# Mutating a minibinder against a GTP-binding protein

The target is a GTP-binding protein from Eubacteriales.

Target sequence: MAKKGITVGLNINNKSEDFNELMIELENLCSACDIDVVGSITQNAKQVNRAFYIGTGKVEEILNLIKKENIEIVIFYNELSTSQLKNLEEKLNCEIIDRTALILDIFAQRAKN

Starting binder sequence: NEEDEEEIRLVIKQARKILKMLEELSKNNKNAKEDIKEAERKLDEFEDLMRKGASEEEIREAMSEIVELMKRLKKKRRAAKDEEQQ

The predicted pose of the binder on its target:
């Protein structure tokens, strides 16, 4: 049974010209983990929010989407600090992982047995 | 197993992109740079094993080494980010 998920990414100072392509690649990784990505949320920003990585308005947008669509997991393109991860988990009441954790999960899954 | 091989190739591609990102973020951290080089070597060895048709055991051992090394890199990066927030 695939988990219903969304991807989230922050494009800081528009440093990634092909950011949409990067988000599509993230979605492909999610498919490798049986995550059914039903939405993608991006934000252009000049700086990172210390508490949540993304802006608080975007956090509220995501929370509403989680409730409306029964989202089970949120996958961040960007690297989250330990405190950001915990704050997002508490605020969104949802499983939160980032891209590196996703890749580690895929490798660990393939390394068993 | 062709679906598994394609997924593994995708994951390797993304792992290399993450290592490149970590290299950029860690330019002044000598210890992190050496861990990143080791991870890239392990990925090269893994791809070589796949190309040669190595045994399933050899492939699993190589994957486990990559996982351990990348976990170490991620732990160090998160610790560095947490300290920067102070």
């Amino acid at each position: 049974m695939a988990k219903k998920g969304i991807t989230v990414g922050l494009n800081i100072n528009n440093k990634s010209e092909d950011f949409n392509e990067l988000m599509i690649e993230l979605e492909n990784l999610c498919s490798a983990c049986d995550i059914d990505v039903v939405g993608s949320i991006t934000q252009n920003a000049k700086q990172v929010n210390r508490a949540f990585y993304i802006g608080t308005g975007k956090v509220e947008e995501i929370l509403n989407l989680i409730k409306k669509e029964n989202i089970e997991i949120v996958i961040f393109y960007n690297e989250l600090s330990t405190s950001q991860l915990k704050n997002l988990e508490e605020k969104l009441n949802c499983e939160i992982i980032d891209r590196t954790a996703l890749i580690l999960d895929i490798f660990a899954q393939r390394a068993k047995n | 197993n062709e679906e598994d091989e394609e997924e593994i190739r995708l994951v390797i591609k993304q792992a290399r992109k993450i290592l490149k990102m970590l290299e950029e973020l860690s330019k002044n951290n000598k210890n992190a740079k050496e861990d990143i080089k080791e991870a890239e070597r392990k990925l090269d060895e893994f791809e070589d094993l796949m190309r040669k048709g190595a045994s399933e055991e050899e492939i699993r051992e190589a994957m486990s080494e990559i996982v351990e090394l990348m976990k170490r890199l991620k732990k160090k990066r998160r610790a560095a980010k947490d300290e920067e927030q102070q």

All structures and binding effects described here are computed, and none has been measured.

## I8→K + K71→N + D82→Q

This variant ranks worse than the starting design. The model cannot confidently place either binder on the target, so there are no contacts to explain the result. Together the mutations put a charge in place of a hydrophobic side chain in the binder's first helix and remove charges from its third.

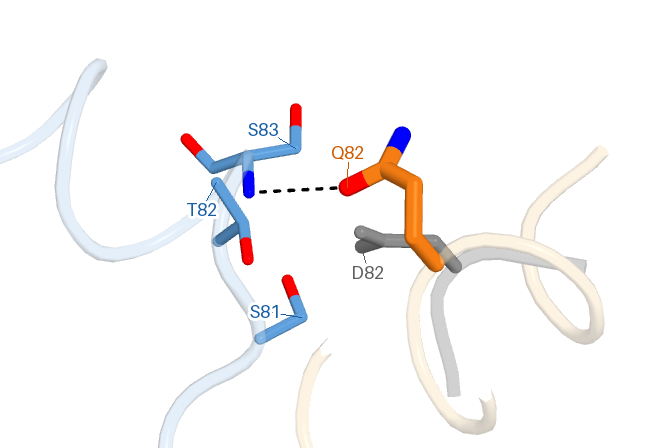
Binder mutation D82→Q is shown with target S81, T82 and S83, with the old side chain in gray, the new one in orange and target residues in blue. Only one of the repeated predictions is pictured each time, with dashes for its possible hydrogen bonds; the text counts only contacts that most of the models share.

## R78→F

The calculation sees about no change. In the variant, F78 on the binder's third helix rests against target loop residues L80 and S81, whereas the start has no reliable placement to compare. An aromatic ring can lie along this loop but earns no clear advantage, so the mutation is not kept.

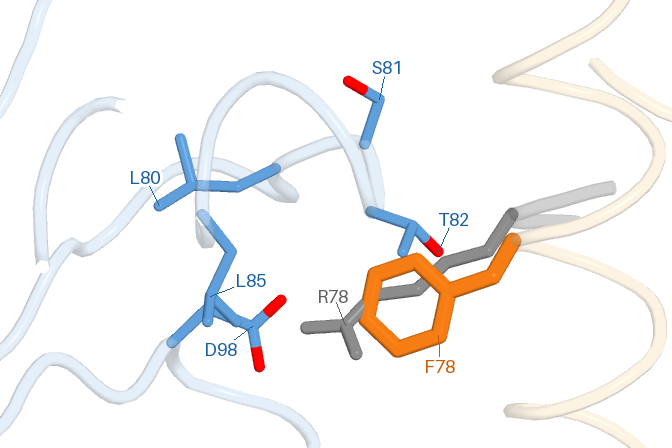
Binder mutation R78→F is shown with target L80, S81, T82, L85 and D98.

## L10→A + K74→R

The variant ranks about level with the start. Alanine shortens a hydrophobic side chain in the binder's first helix, while arginine preserves a positive charge in the third. The binding arrangement remains uncertain, and neither mutation is carried forward.

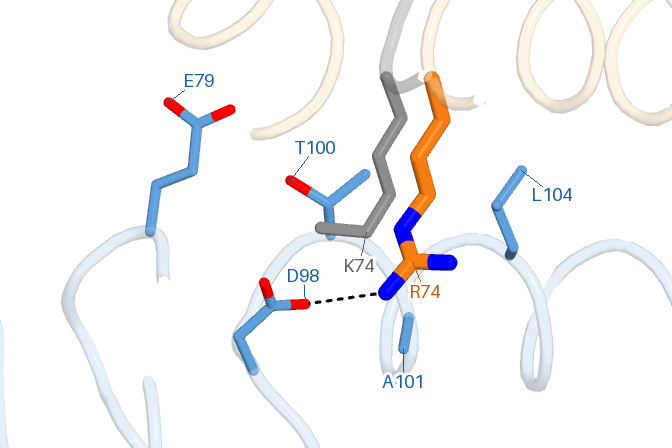
Binder mutation K74→R appears beside target E79, D98, T100, A101 and L104.

## K13→R + I66→M

By the model, this variant is about as likely to bind as the start. Binder R13 finds no lasting partner on the target, while the flexible M66 of the third helix meets target F107. Methionine suits an aromatic neighbor chemically, but the pair brings no clear gain and is set aside.

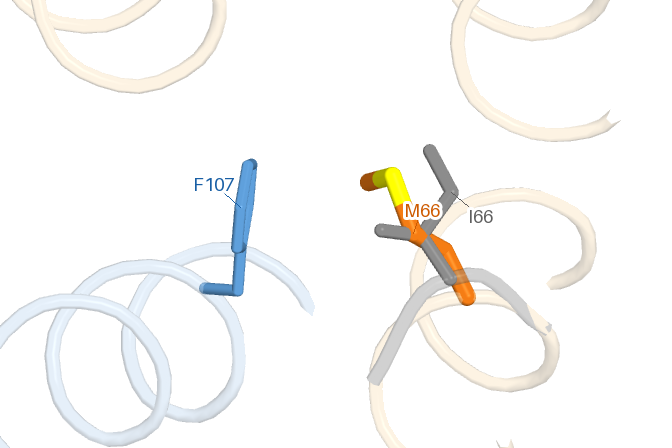
Binder mutation I66→M is drawn with target F107.

## E7→R + I18→P

The calculation disfavors this pair, and the binder still lacks a dependable position on the target. Both mutations fall in its first helix. Proline cannot donate a backbone hydrogen bond and may disrupt that helix, though its effect cannot be separated from the charge reversal at position 7.

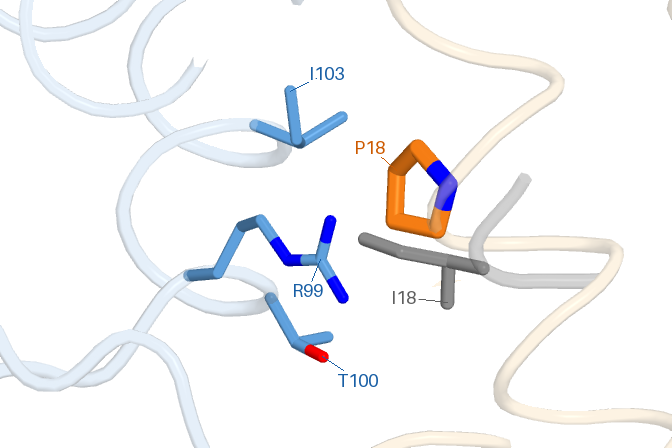
Binder mutation I18→P is shown near target R99, T100 and I103.

## K74→E

Reversing this charge leaves the ranking essentially unchanged. Binder E74 touches target T100 and L104, but also comes close to the negatively charged target D98. Repulsion may offset the useful contact, although the start's uncertain placement prevents a direct comparison. The mutation is not kept.

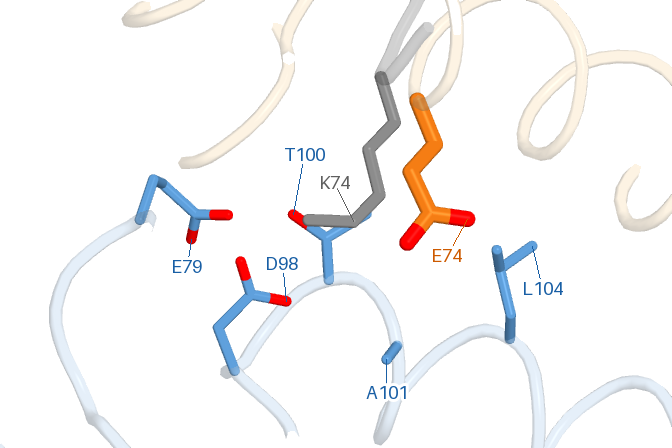
Binder mutation K74→E is drawn among target E79, D98, T100, A101 and L104.

## I18→M

Predicted binding stays about the same. Binder M18, in the first helix, lies against T100 and I103 of a target helix. Unlike proline, methionine is comfortable within a helix, and it offers a nonpolar surface, but it gives no clear improvement over isoleucine and is dropped.

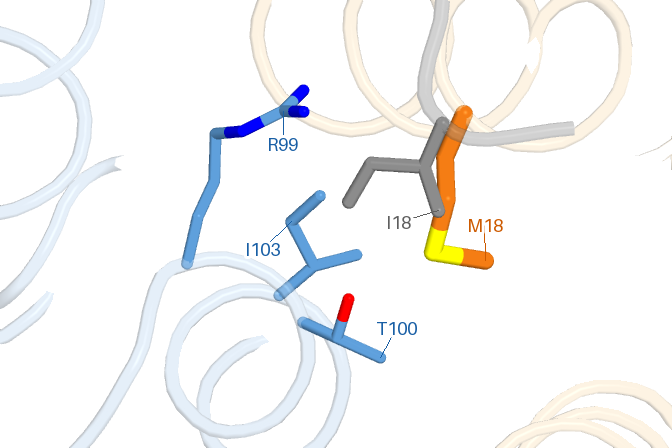
Binder mutation I18→M is shown with target R99, T100 and I103.

## D4→K

The calculation is largely indifferent to this mutation. Binder K4, near the beginning of the first helix, makes no persistent contact with the target, which may be why reversing the charge matters so little. The start remains the best design so far.

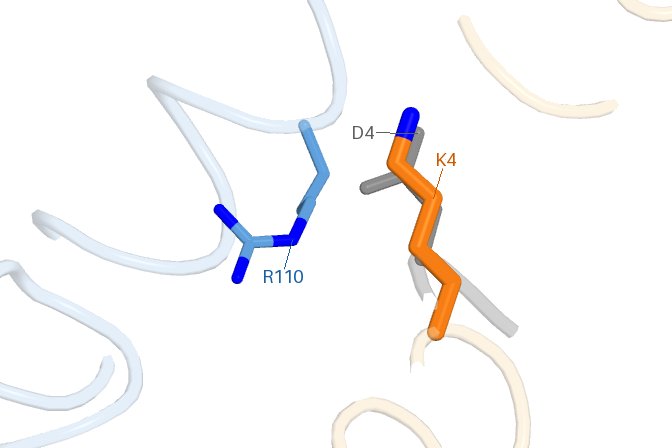
Binder mutation D4→K appears with target R110.

## E7→Q + M70→N

This variant is less likely to bind, by the model. It removes a negative charge from the binder's first helix and puts a short polar side chain in place of methionine in the third. Asparagine is a poorer helix former, which could contribute, but neither design is placed reliably enough to reveal a cause.

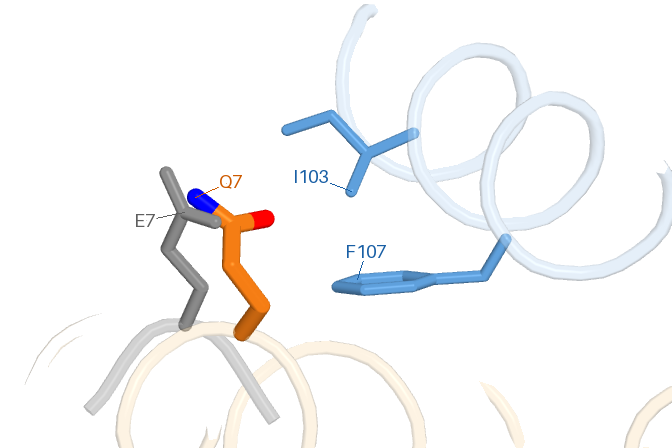
Binder mutation E7→Q is shown with target I103 and F107, with the old binder superimposed on the new pose.

## A15→Y

Tyrosine here is predicted to weaken binding. Neither design has a trustworthy arrangement on the target, so contacts offer no explanation. One possibility is that this spot on the binder's first helix has room for a methyl group but not a large ring.

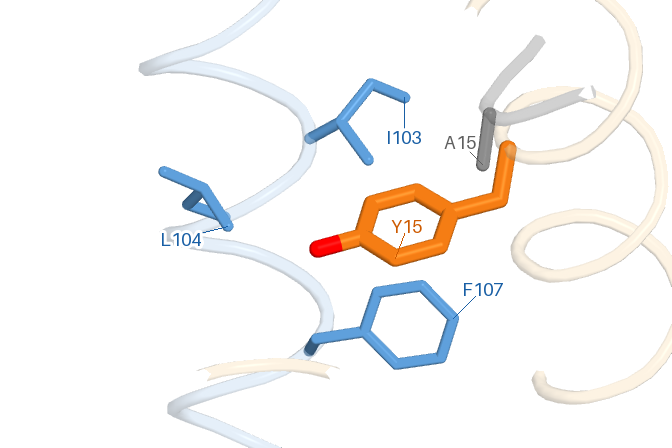
Binder mutation A15→Y is drawn with target I103, L104 and F107.

## M70→S + K81→S

The double mutation ranks worse than the start. Two long side chains on the binder's third helix become serines, which offer less surface and favor helices less. Both variants with a small polar residue at position 70 have fared poorly, but each carries another mutation and neither has a well-defined interface.

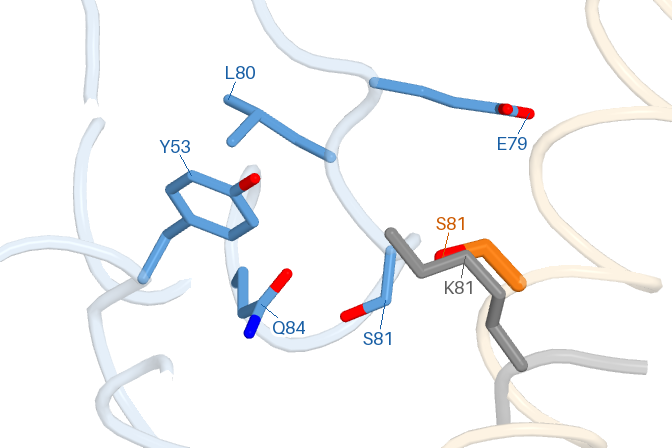
Binder mutation K81→S is shown with target Y53, E79, L80, S81 and Q84.

## K13→I

This mutation is favored by the calculation, and the variant becomes the best design so far. Yet binder I13 holds no consistent contact with the target, so its own contacts do not explain the gain. Arginine here, tested alongside I66→M, made little difference. Replacing the charge with a hydrophobic side chain may act indirectly, through how the binder's first helix sits.

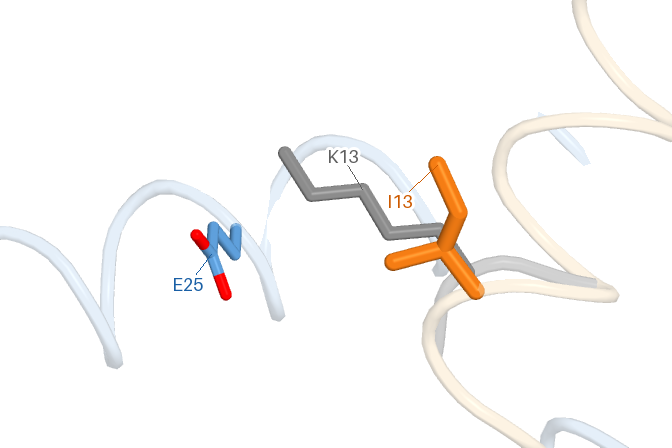
Binder mutation K13→I appears with target E25.

## R60→S + K81→F

Relative to the K13→I design, this pair is predicted to destabilize the complex. Before the change, binder R60 rests against target A111 and N113. Farther along the third helix, binder K81 hydrogen-bonds to the backbone of target E79 and touches target L80 and S81.

Afterward, the model can no longer place the binder with confidence. Serine lacks arginine's reach, and phenylalanine lacks lysine's flexibility and hydrogen-bond donor, so either mutation could be responsible.

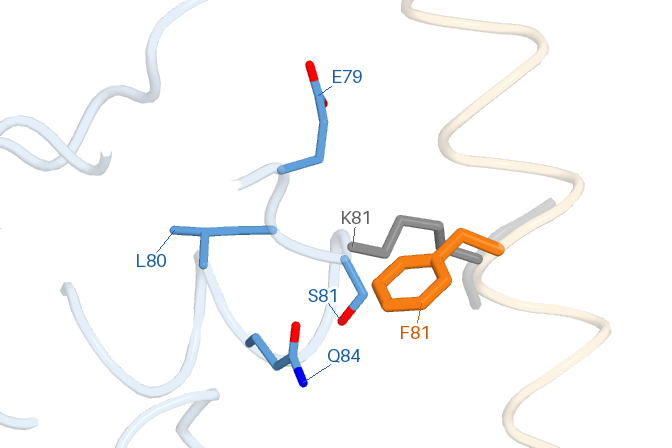
Binder mutation K81→F is drawn with target E79, L80, S81 and Q84.

## K74→H + K81→M

The variant ranks better, and both mutations join K13→I in the best design so far. Binder K74 forms salt bridges with target E79 and D98 and touches target T100. H74 hydrogen-bonds to the same acids, keeps the T100 contact and adds target A101. Binder M81 gives up lysine's backbone hydrogen bond but lies along target E79, L80 and S81.

Elsewhere, binder R60 reaches target K112, and the backbones of binder R78 and A79 hydrogen-bond to target T82. Binder Q14 loses target L29, binder I18 loses target R99, and binder D82 loses its bond to the target T82 backbone.

Histidine may fit the acidic site more snugly, and methionine may follow the loop more easily than a ring or a serine. The two mutations come together, however, so neither can take the credit.

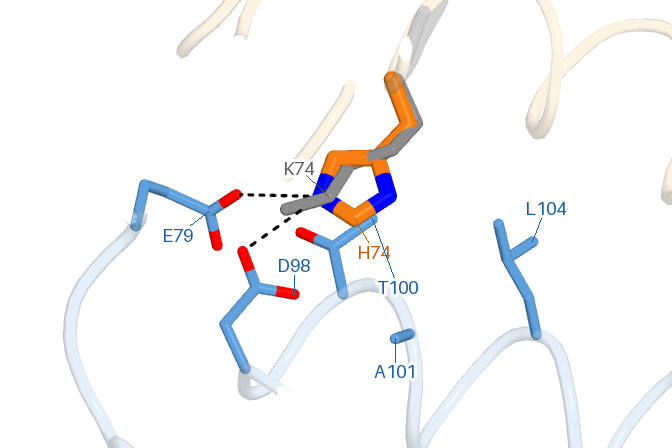
Binder mutation K74→H is shown among target E79, D98, T100, A101 and L104.

## L10→F + M63→L + Q85→N

These mutations are predicted to strengthen binding by a large margin, and all three are carried forward. Binder L10 touches only target L29, whereas the broader F10 spreads across E25, N28 and L29 of that target helix. Binder L63 retains methionine's contacts with target F107, R110 and A111. At binder position 85, a backbone hydrogen bond with target R50 gives way to glancing contact with target R50, S81 and Q84.

The binder's first helix also engages more widely: E7 meets target A32, I8 meets target F107 and V11 meets target L29. The contact of binder R60 with target K112 and the bond from binder A79 to target T82 disappear. Better seating of the first helix around F10 is a plausible explanation, though no variant isolates it.

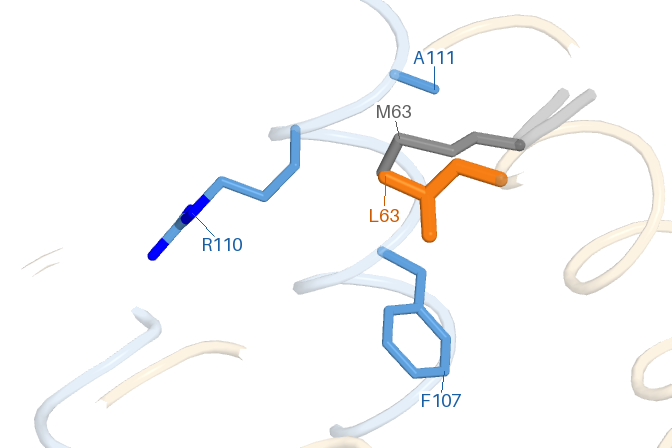
Binder mutation M63→L is drawn with target F107, R110 and A111.

## Q14→E

Glutamate is disfavored relative to the best design so far. Binder Q14 lies against the hydrophobic target residues L29 and I103. E14 leaves them, forming a salt bridge with target R99 and touching target F107.

Binder I18 gains target T100 and I103, and binder A79 regains its bond to target T82. However, binder E7, I8 and F10 lose target A32, F107 and E25, respectively. The charge seems to shift the first helix, at a cost the salt bridge does not repay.

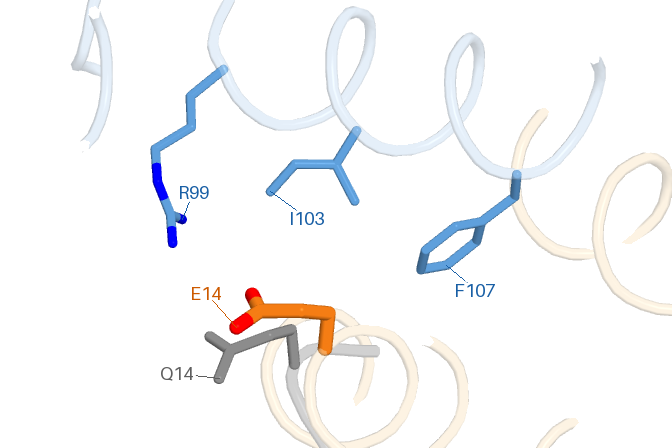
Binder mutation Q14→E is shown with target R99, I103 and F107, with the old binder overlaid on the new pose.

## E7→Q + F10→H + R77→Y

By the model, this variant is far less likely to bind. Binder E7 touches target A32 and forms a salt bridge with target R110, while Q7 keeps only a hydrogen bond to R110. Binder H10 has no lasting contact where F10 covers target E25, N28 and L29. Binder Y77 makes fuller contact with target E79, which R77 only grazes.

Binder I18 gains target T100 and I103, but binder I8 loses target F107, binder V11 loses target L29, and binder K17 loses its salt bridge to target E25. The more polar ring at position 10 and the missing charge at position 7 may both loosen the first helix, though their shares cannot be separated.

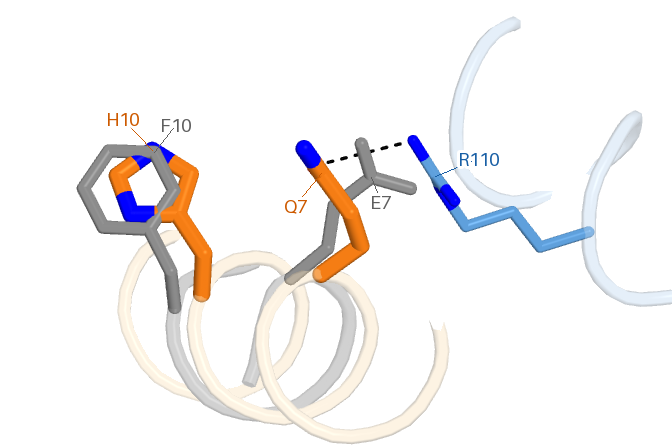
Binder mutations F10→H + E7→Q are shown with target R110, with the old binder superimposed on the new pose.

## N1→S + Q14→E + M70→F

This combination ranks worse than the best design so far. Binder position 1, in the terminal loop, has no regular target partner before or after. Binder E14 keeps target L29 and forms a salt bridge with target R99, but loses target I103 and approaches the like charge of target E25.

Binder F70 settles against target L104, whereas M70 only brushes L104 and F107. Binder I18 gains target I103, and binder R60 hydrogen-bonds to the backbone of target N113. Since Q14→E is also disfavored alone, it is a likely contributor, and the value of F70 remains unresolved.

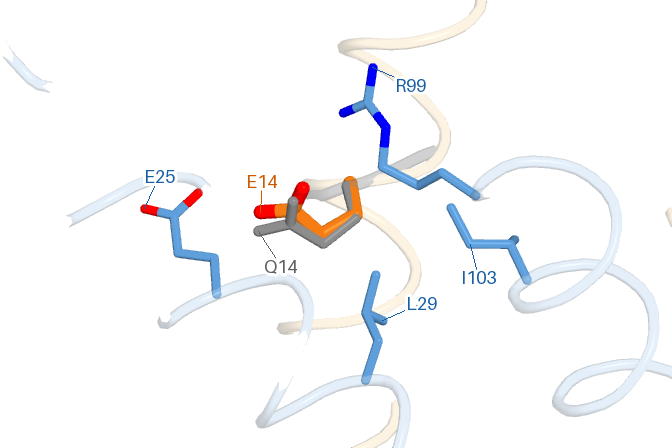
Binder mutation Q14→E is drawn among target E25, L29, R99 and I103.

## The resulting design

The best design overall carries L10→F + K13→I + M63→L + K74→H + K81→M + Q85→N. It ranks far better than the start, and its interface is predicted with confidence.

Final binder sequence: NEEDEEEIRFVIIQARKILKMLEELSKNNKNAKEDIKEAERKLDEFEDLMRKGASEEEIREALSEIVELMKRLHKKRRAAMDEENQ

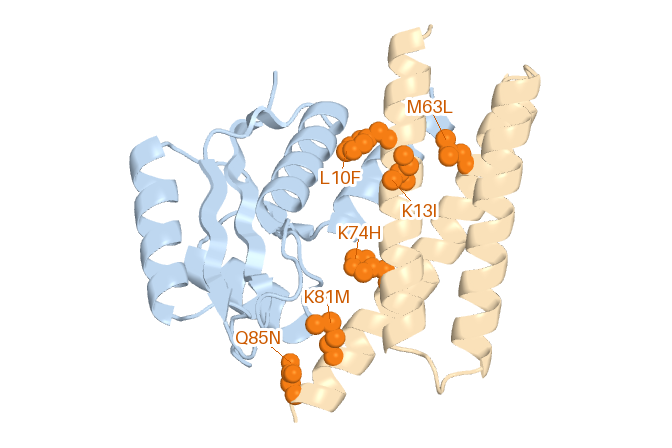
The whole final complex is shown with the target in pale blue, the binder in pale orange and side chains that differ from the start as orange spheres.

## What the predictions favor against this target

The predictions favor a nonpolar surface around target F107, supplied by binder I8, V11, I12 and A15 on the first helix and L63, I66 and V67 on the third. The small A15 is preferred to tyrosine, perhaps for lack of room. Against the target helix bearing E25, N28 and L29, the favored design presents a broad hydrophobic ring at binder position 10. Neutral binder Q14 suits target L29 and I103 better than glutamate does.

Complementary charges border this surface, with binder E7 pairing with target R110 and binder K17 with target E25. At the target's acidic E79 and D98, the favored design offers hydrogen bonds from binder H74 and a salt bridge from binder R78 to D98. Flexible binder M81 follows the target loop from E79 to S81, and polar binder D82 hydrogen-bonds to target S81 and S83. Isoleucine is also favored at binder position 13, despite having no direct partner.

The clearest things to avoid are a negative charge at binder position 14 and a bulky ring at 15. Evidence from combined mutations also cautions against losing the acid at 7, a polar ring at 10, proline at 18, small polar residues at 60 or 70, and serine or phenylalanine at 81. Throughout, the calculation appears to value a well-seated first helix above an extra salt bridge or an isolated new contact.